# Reading a Nanobody Interface on a DUF6406 Domain

The surface to be covered is a mostly stranded face of the DUF6406 domain-containing protein from Actinomadura. It mixes positive arginines and histidines with acidic residues, a valine, a leucine, a phenylalanine and a serine, so a binder meets charge, polarity and greasy patches side by side. The binder is a nanobody, a single antibody domain that reaches its target through loops called CDRs.

Target sequence: MAVHNVVLQRNMQRQTEYARFMAPHARDTGDPRGPEVTLVTVVNGDENRHVLHRGDRFSVGEETWQVDRAELIGDTDWAVYLNRVA

Starting nanobody sequence: QVQLVESGGGLVQAGGSLRLSCAASGRTSSIQTMAWFRQAPGKEREFVAAVTGQDHTYYADSVKGRFTISRDNAKNTVFLQMNSLKPEDTAVYYCAAVKFNTGSYREDLFSYWGQGTQVTVSS

Folding the sequences together gives this model.
Amino acid sequence: MAVHNVVLQRNMQRQTEYARFMAPHARDTGDPRGPEVTLVTVVNGDENRHVLHRGDRFSVGEETWQVDRAELIGDTDWAVYLNRVA
Amino acid sequence: QVQLVESGGGLVQAGGSLRLSCAASGRTSSIQTMAWFRQAPGKEREFVAAVTGQDHTYYADSVKGRFTISRDNAKNTVFLQMNSLKPEDTAVYYCAAVKFNTGSYREDLFSYWGQGTQVTVSS
Repeated sequence: MAVHNVVLQRNMQRQTEYARFMAPHARDTGDPRGPEVTLVTVVNGDENRHVLHRGDRFSVGEETWQVDRAELIGDTDWAVYLNRVA
Repeated sequence: QVQLVESGGGLVQAGGSLRLSCAASGRTSSIQTMAWFRQAPGKEREFVAAVTGQDHTYYADSVKGRFTISRDNAKNTVFLQMNSLKPEDTAVYYCAAVKFNTGSYREDLFSYWGQGTQVTVSS
């Protein structure tokens, strides 16, 4: 497996060999883990929605990924850092 | 519509164990995450544990290592195994469910709620 890290900015799609990743929304909700992130993942045409914070894990096909962190940038943008953990 | 029904509550001595169940019925195919929350008298409802449709589990720090959340193979019933119970675990325990994968502690993300089951831990 070649891809272990993905960074998603607003309006960005990232394609790995097996999956497409998007972070269509992020916002500060006051949670001590940082911003709340909405992720969308697509594997073989199957779309899944996730509402996550830093440290949360989620499945992408047979792989397990984790939100390493999310950063709000100015008033309108964000960057979400994902890493594969299994 | 989804209906959630909790069972398994009761009175137990400190240090004891109890197993809660929550059965979902109705249009359950829309459910991804099931969770337990609890509310002690005079306190706000707080997150206890969650399991996602992808079988990832989440726990409040206060119960980590003592409580285990699990789900049956059909994913319509969630369980909470509560070990090493303390008087501060006394609360009404509520089952909750939502249509997406989440480990969030926020109760306002959850769309469906049971009526609760009382757990009382005596010293």

Numbering simply runs along each chain shown, not by an antibody scheme. On the target, the strands contribute Arg27, Glu36, Arg49 to Leu52 and Asp56 to Ser59, while Arg33 and His53 sit in loops. In the starting design, CDR2 residues Gln54, His56 and Tyr58 meet the target's Asp56 to Ser59 stretch. CDR3 lies along target Arg49 and Val51, with binder Arg106 forming a salt bridge to target Glu36.

All structures and binding outcomes here are computed by a prediction model; none has been measured at the bench.

Each variant below is built on the best design so far. Try to answer each question before reading on.

## 1. Asn101 to Arg with Ser104 to Asn

Both substitutions fall in CDR3. How does the variant compare with the starting design?

Prediction: affinity decreases, and the starting design remains the best design so far. Asn101 pairs backbone to backbone with target Val51, and Ser104 lies loosely near target Arg33 and His53. The model cannot place either replacement confidently. A likely reason is that a long, positive Arg101 is unwelcome near target Arg49, though the part played by Asn104 is unresolved.

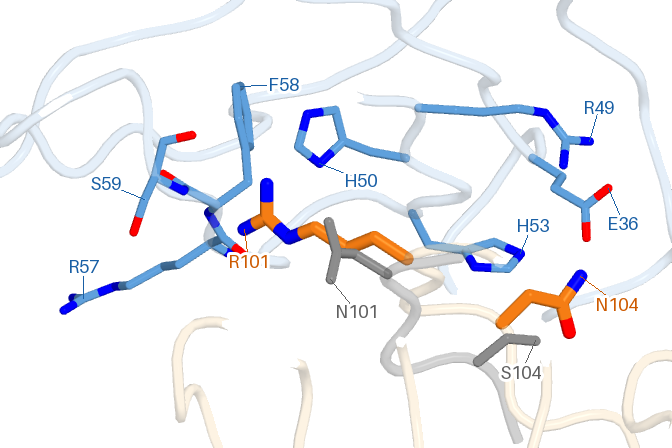
Asn101 to Arg and Ser104 to Asn, laid onto the earlier design's pose (old side chains gray, new orange, target blue), with target Arg49, His50 and Glu36 among those drawn. The close-ups each come from a single predicted structure, whose polar contacts are dashed; the text follows the consensus of the predictions, so the two can differ.

## 2. Gly103 to Ser

A single substitution in the middle of CDR3 gives a bare glycine a small hydroxyl side chain. What does it do?

Prediction: the modelled interaction gets stronger, and Ser103 is carried forward. Gly103 makes only glancing contact with target Arg33, Val51 and Asp56. Ser103 pairs backbone to backbone with Val51 and hydrogen-bonds to Asp56. With nothing else changed, the gain belongs to this substitution, probably because a small polar group suits the acidic Asp56.

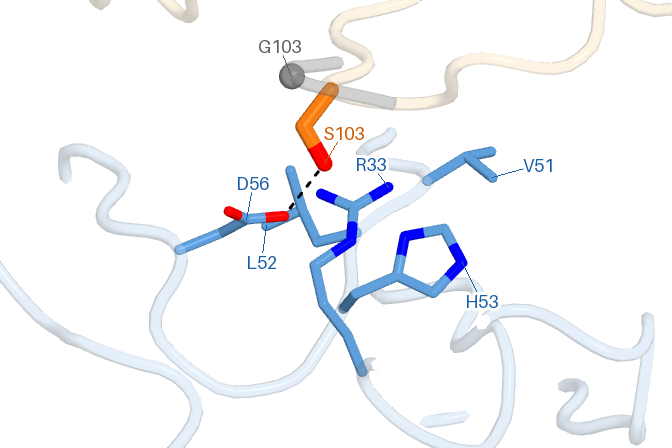
Gly103 to Ser, with target Arg33, Val51 and Asp56 among the residues drawn.

## 3. Thr102 to Pro with Ser103 to Glu

These CDR3 neighbors change together, one to a rigid residue and the other to an acidic one. Where does predicted affinity go?

Prediction: it falls sharply, so Thr102 and Ser103 stay. The Thr102 side chain hydrogen-bonds to the backbone of target Val51 and also packs against that residue, while Ser103 contacts Val51 and Asp56. Neither new residue has a reliable modelled position. Proline lacks threonine's hydroxyl, and Glu103 would bring negative charge towards Asp56; either could plausibly contribute.

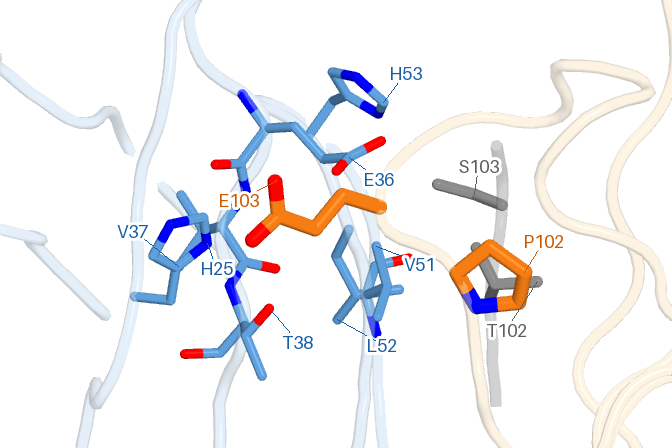
Thr102 to Pro and Ser103 to Glu, laid onto the earlier design's pose, with target Val51, His53 and Glu36 among the residues drawn.

## 4. Phe100 to Tyr with Ser103 to Gly

Position 100, near the start of CDR3, gains a hydroxyl, while position 103 returns to glycine. What follows?

Prediction: affinity decreases by a wide margin, and the best design so far is unchanged. Phe100 packs against target Arg49 and Val51, and Ser103 hydrogen-bonds to Asp56. The variant's loop has no trustworthy placement. Variant 2 already shows that Gly103 is the weaker choice, so losing the serine hydroxyl probably accounts for part of the drop; Tyr100 is not tested alone.

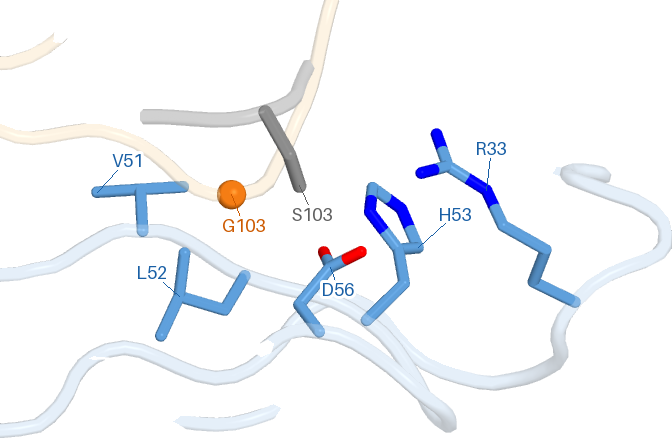
Ser103 to Gly, laid onto the earlier design's pose, with target Arg33, Val51 and Asp56 among the residues drawn.

## 5. Ser103 to Asn with Tyr105 to Met

Asparagine is polar like serine but larger; methionine is flexible and not aromatic. Can CDR3 accept both?

Prediction: the modelled interaction gets far weaker, and neither substitution is kept. Ser103 holds its contacts with target Val51 and Asp56, and Tyr105 packs against target Arg33. Both contacts become uncertain in the variant. Asn103 may simply be too large, while Met105 gives up the aromatic ring beside Arg33; the pair cannot be separated.

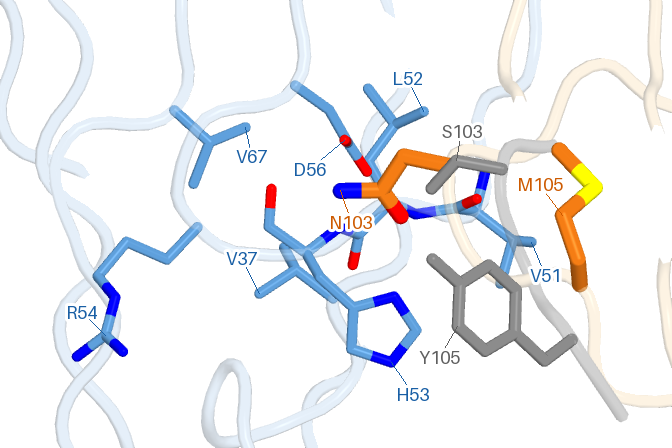
Ser103 to Asn and Tyr105 to Met, laid onto the earlier design's pose, with target Val51, His53 and Asp56 among the residues drawn.

## 6. Phe100 to Gly with Ser103 to Trp

Here CDR3 loses a large side chain at one position and gains one at another. Does the exchange balance out?

Prediction: no, predicted affinity falls steeply and the best design so far stands. Phe100's packing on target Arg49 and Val51 has no counterpart in glycine, which has no side chain. Trp103 replaces the small serine that reaches Asp56, and the model settles on no dependable arrangement. Misplaced bulk is a reasonable inference, but the shares of blame are unknown.

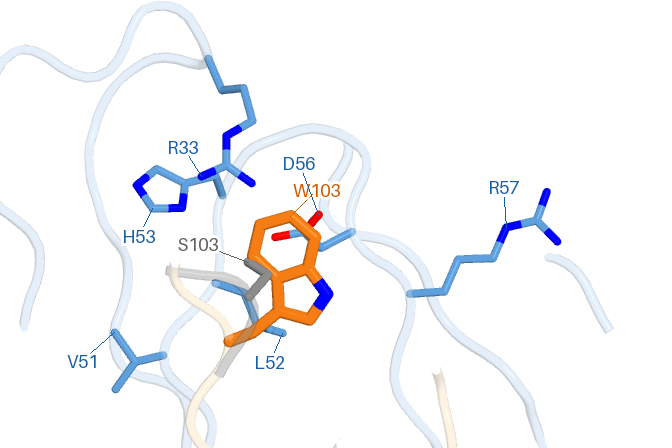
Ser103 to Trp, laid onto the earlier design's pose, with target Arg33, Val51 and Asp56 among the residues drawn.

## 7. His56 to Asn with Tyr105 to Phe

One substitution lies in CDR2, the other in CDR3, where only a hydroxyl is removed. What is the result?

Prediction: affinity increases, and both Asn56 and Phe105 are carried forward. This is not obvious from the substituted residues: His56 gives up packing on target Arg57 and Phe58 and hydrogen bonds to Ser59, while Asn56 only grazes Arg57. Phe105 loses Tyr105's steady contact with Arg33. Nearby, however, Gln54 gains packing on Phe58 and a hydrogen bond to the Ser59 side chain. The smaller Asn56 may leave room for that, but the pair shares the credit.

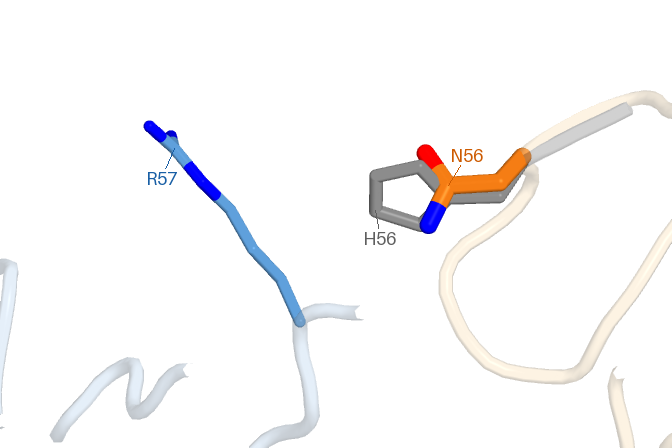
His56 to Asn, with the old binder laid onto the new pose and target Arg57 drawn.

## 8. Phe100 to Ile with Phe110 to Tyr

An aromatic side chain becomes a branched aliphatic one at position 100, and a hydroxyl is added at position 110, late in CDR3. Better or worse?

Prediction: the modelled interaction gets stronger, and Ile100 and Tyr110 join the best design so far. Ile100 keeps the packing on target Arg49 and Val51 and adds His50, while Phe105 now packs on Arg33. Some hydrogen bonds from Gln54, Tyr58 and Ser103 disappear. A compact apolar side chain seems to suit the Val51 area, though Tyr110, which has no steady target contact, is not ruled out as a contributor.

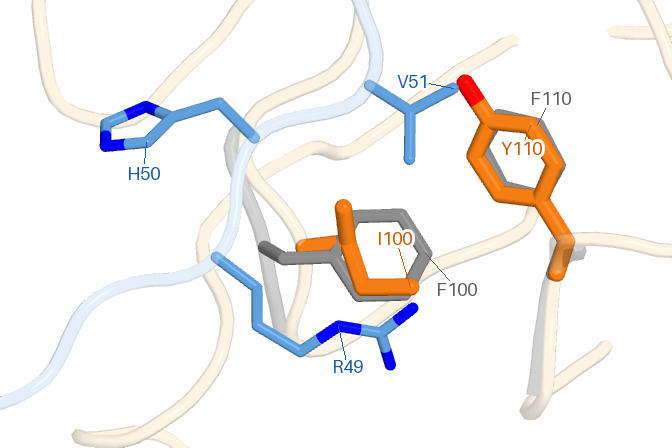
Phe100 to Ile and Phe110 to Tyr, with target Arg49, His50 and Val51 drawn.

## 9. Gln32 to Lys with Gly53 to Trp

These substitutions sit in CDR1 and CDR2, at positions without steady target contact. Does adding larger side chains there help?

Prediction: affinity is about the same, so neither is adopted. Lys32 gains a hydrogen bond to target Asn48, and Trp53 packs against the same residue. The contacts do not explain why these additions bring no benefit; they show only that more contact need not mean stronger predicted binding.

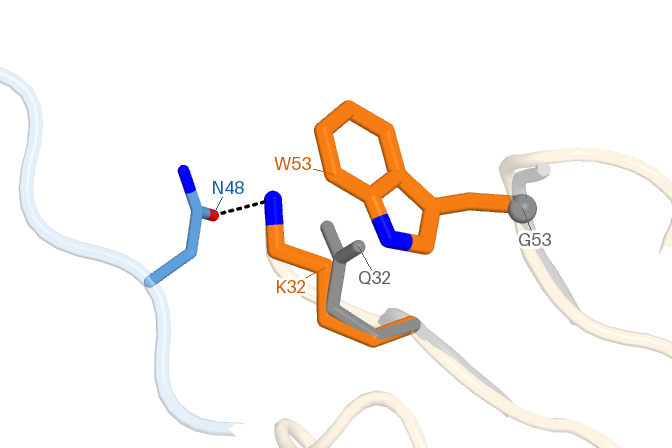
Gln32 to Lys and Gly53 to Trp, with target Asn48 drawn.

## 10. Ile100 to Met with Arg106 to Glu

In CDR3, one apolar residue replaces another, and a positive charge becomes negative. How does the target respond?

Prediction: predicted affinity falls a long way, and Ile100 and Arg106 remain. Met100 still packs on target Val51 but loses Arg49 and His50. Arg106's salt bridge with target Glu36 vanishes, and Glu106 merely nears Arg27. Placing a negative charge where a positive one served Glu36 is the likelier main fault, although Met100 may add to it.

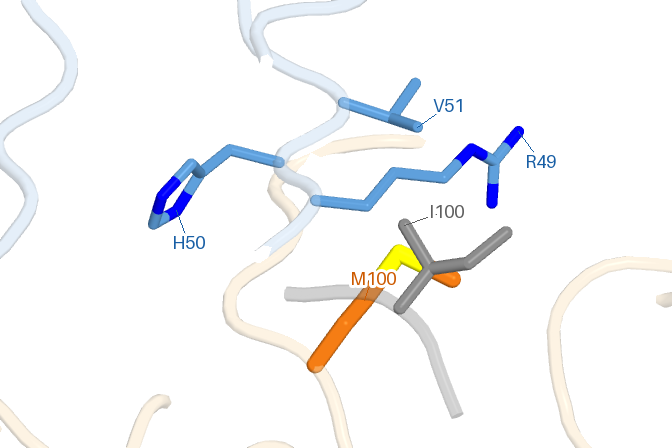
Ile100 to Met, with target Arg49, His50 and Val51 drawn.

## 11. Asn56 to Asp with Ser103 to Phe

CDR2 gains a negative charge, and the middle of CDR3 gains an aromatic ring. What happens to the interface?

Prediction: the modelled interaction becomes much weaker, with no change to the best design so far. The binder's Asn56 side chain hydrogen-bonds to the backbone of target Arg57. Ser103 contacts target Arg33 and Val51 through its backbone and His53 and Asp56 through its side chain. None of this is confidently retained. Apolar Phe103 cannot replace serine's polar contacts; the effect of binder Asp56 remains unclear.

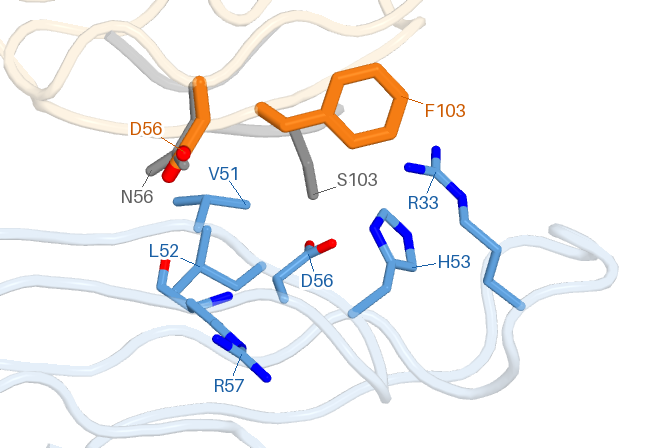
Asn56 to Asp and Ser103 to Phe, laid onto the earlier design's pose, with target Arg33, His53, Asp56 and Arg57 among the residues drawn.

## 12. Asn101 to Tyr with Ser103 to Gly

CDR3 position 101 becomes large and aromatic while position 103 loses its side chain. Can the loop adapt?

Prediction: affinity decreases greatly, and both original residues stay. Asn101 pairs by backbone with target Arg49 and Val51, and its side chain hydrogen-bonds to and packs on His50. Ser103 reaches His53 and Asp56. The new loop lacks a confident position. Gly103 cannot supply serine's side-chain hydrogen bonds, and Tyr101 may be too bulky.

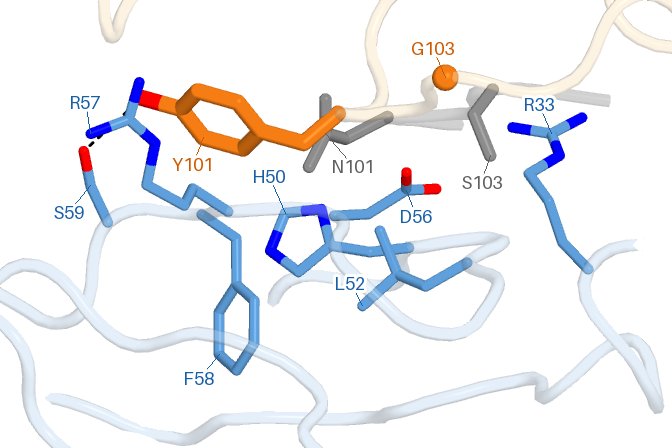
Asn101 to Tyr and Ser103 to Gly, with target Arg33, His50 and Asp56 among the residues drawn.

## 13. Asn101 to Val with Arg106 to Asn

Both CDR3 substitutions leave a smaller or less polar side chain. What becomes of predicted affinity?

Prediction: it drops heavily, so the variant is set aside. Val101 keeps the backbone pairing with target Val51 but loses that with Arg49 and the side-chain contacts with His50. Asn106 has no steady target contact, so the salt bridge to Glu36 is gone. Loss of Arg106's charge is a plausible cause, alongside the loss of a polar side chain at 101.

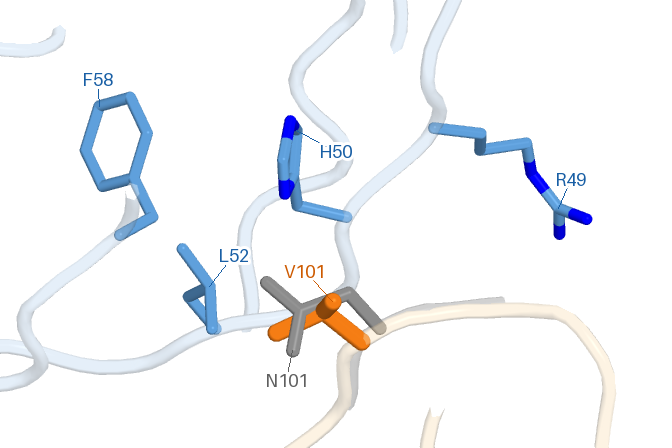
Asn101 to Val, with target Arg49, His50, Leu52 and Phe58 drawn.

## 14. Ser103 to Asp with Arg106 to Tyr

A neutral CDR3 residue becomes acidic, and a basic one becomes aromatic. Is this a fair trade?

Prediction: the modelled interaction weakens dramatically, and Ser103 and Arg106 are retained. Ser103's contacts with target Arg33, Val51, His53 and Asp56, and Arg106's salt bridge with Glu36, are all left without a confident replacement. Charge offers a simple inference: Asp103 would sit near the like-charged Asp56, while Tyr106 cannot form the salt bridge.

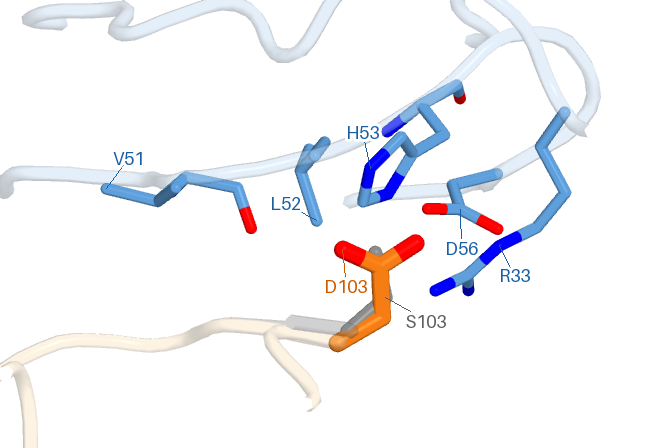
Ser103 to Asp, laid onto the earlier design's pose, with target Arg33, His53 and Asp56 among the residues drawn.

## 15. Ser103 to Leu with Leu109 to Tyr

Position 103 turns apolar, while Leu109, further along CDR3, becomes aromatic. What does the model expect?

Prediction: affinity falls by a large amount, leaving the best design so far in place. Ser103 makes polar contacts with target His53 and Asp56, and Leu109 packs on Val51. Neither new side chain is placed with confidence. Leu103 cannot hydrogen-bond through its side chain, which probably hurts; whether Tyr109 also does harm cannot be told.

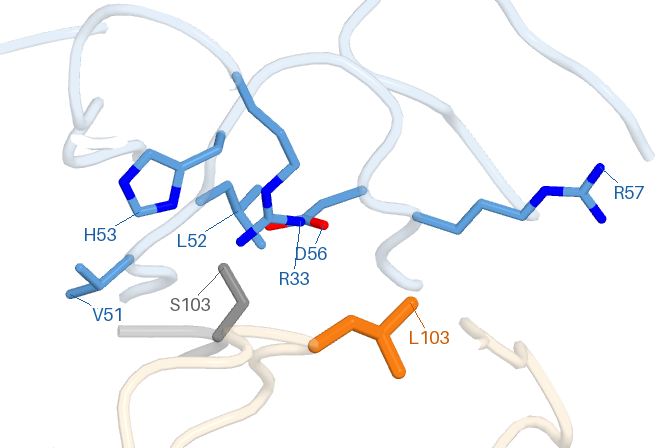
Ser103 to Leu, with target Arg33, His53, Asp56 and Arg57 among the residues drawn.

## 16. Asn101 to Trp with Ser103 to Tyr

Two modest polar residues in CDR3 give way to large aromatic ones. Does the added surface pay?

Prediction: far from it, as predicted affinity decreases severely and neither is kept. Asn101's contacts with target Arg49, His50 and Val51, and Ser103's with Arg33, Val51, His53 and Asp56, are no longer reliably modelled. The shared change is size, so crowding is the natural inference, without assigning it to either position.

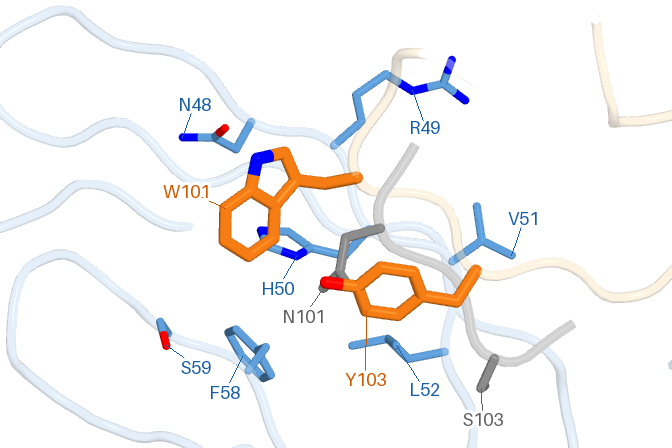
Asn101 to Trp and Ser103 to Tyr, laid onto the earlier design's pose, with target Arg49, His50 and Val51 among the residues drawn.

## 17. Ile100 to Phe with Asn101 to Val

Position 100 returns to its starting aromatic residue, and its neighbor becomes apolar. How does this pair fare?

Prediction: the modelled interaction gets weaker, though not drastically, and Ile100 and Asn101 stay. Phe100 packs on target Arg49 and Val51 but no longer on His50. Val101 retains only the backbone pairing with Val51. Valine cannot offer asparagine's side-chain hydrogen bond to His50, a likely part of the loss that may be shared with Phe100.

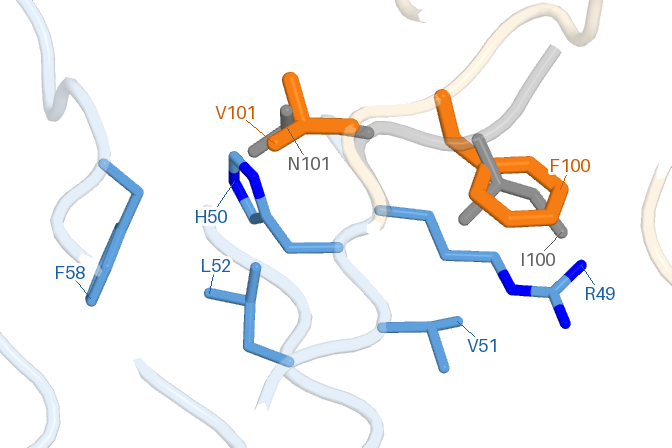
Ile100 to Phe and Asn101 to Val, with target Arg49, His50 and Val51 among the residues drawn.

## 18. Gln54 to Glu with Val98 to Thr

A CDR2 residue gains a negative charge at nearly constant size, and a residue at the start of CDR3 turns polar. What is the effect?

Prediction: affinity rises, and Glu54 and Thr98 are carried forward. Gln54 packs on target Ser59 and hydrogen-bonds to its backbone. Glu54 keeps both contacts, adds a hydrogen bond to the Ser59 side chain and packs on Phe58. An acidic group seems well suited to Ser59, but Thr98, which has no steady target contact, came with it and may matter too.

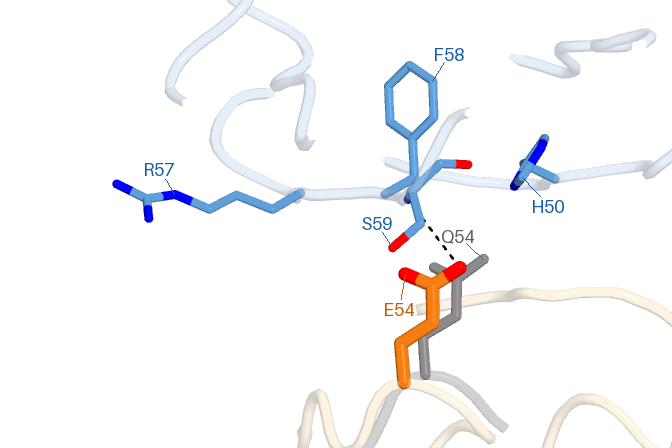
Gln54 to Glu, with target His50, Arg57, Phe58 and Ser59 drawn.

## The overall best design

The last variant is the best overall, with a predicted affinity far above the starting design's. It carries Glu54, Asn56, Thr98, Ile100, Ser103, Phe105 and Tyr110.

Final nanobody sequence: QVQLVESGGGLVQAGGSLRLSCAASGRTSSIQTMAWFRQAPGKEREFVAAVTGEDNTYYADSVKGRFTISRDNAKNTVFLQMNSLKPEDTAVYYCAATKINTSSFREDLYSYWGQGTQVTVSS

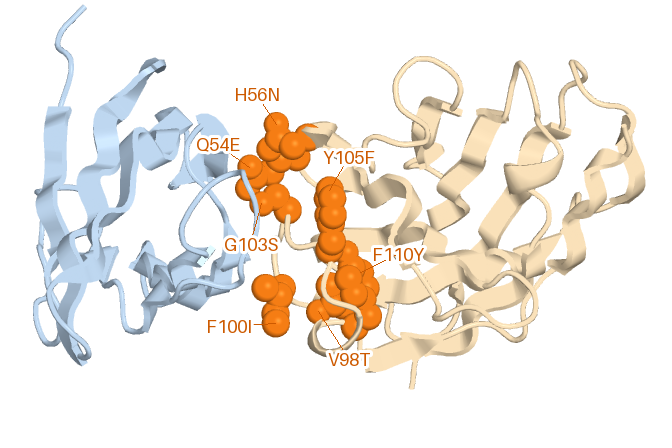
The whole final complex, with the target pale blue, the binder pale orange and the side chains that differ from the start shown as orange spheres.

## What this target wants from a binder

The predictions favor a CDR3 that lies along target Arg49 to Val51. Position 103 carries the clearest lesson: serine beats glycine on its own, and every larger replacement tried there, whether acidic, apolar, aromatic or amide, accompanies a large loss. Each came with a second substitution, so the individual penalties are uncertain, but small and polar is the safe choice.

At 101, asparagine suits His50; arginine, tyrosine, valine and tryptophan all appear in weaker variants, never alone. At 100, a compact apolar side chain such as isoleucine is favored. Keep Thr102, whose hydroxyl reaches the Val51 backbone, and keep a positive residue at 106 to pair with Glu36. At 105, an aromatic ring beside Arg33 looks preferable to methionine.

In CDR2, the predictions favor glutamate at 54 for Ser59 and asparagine at 56 near Arg57, though both gains came in pairs. Avoid bulk at 103, negative charge facing Asp56 or Glu36, and the assumption that extra contacts, like those to Asn48, must strengthen binding.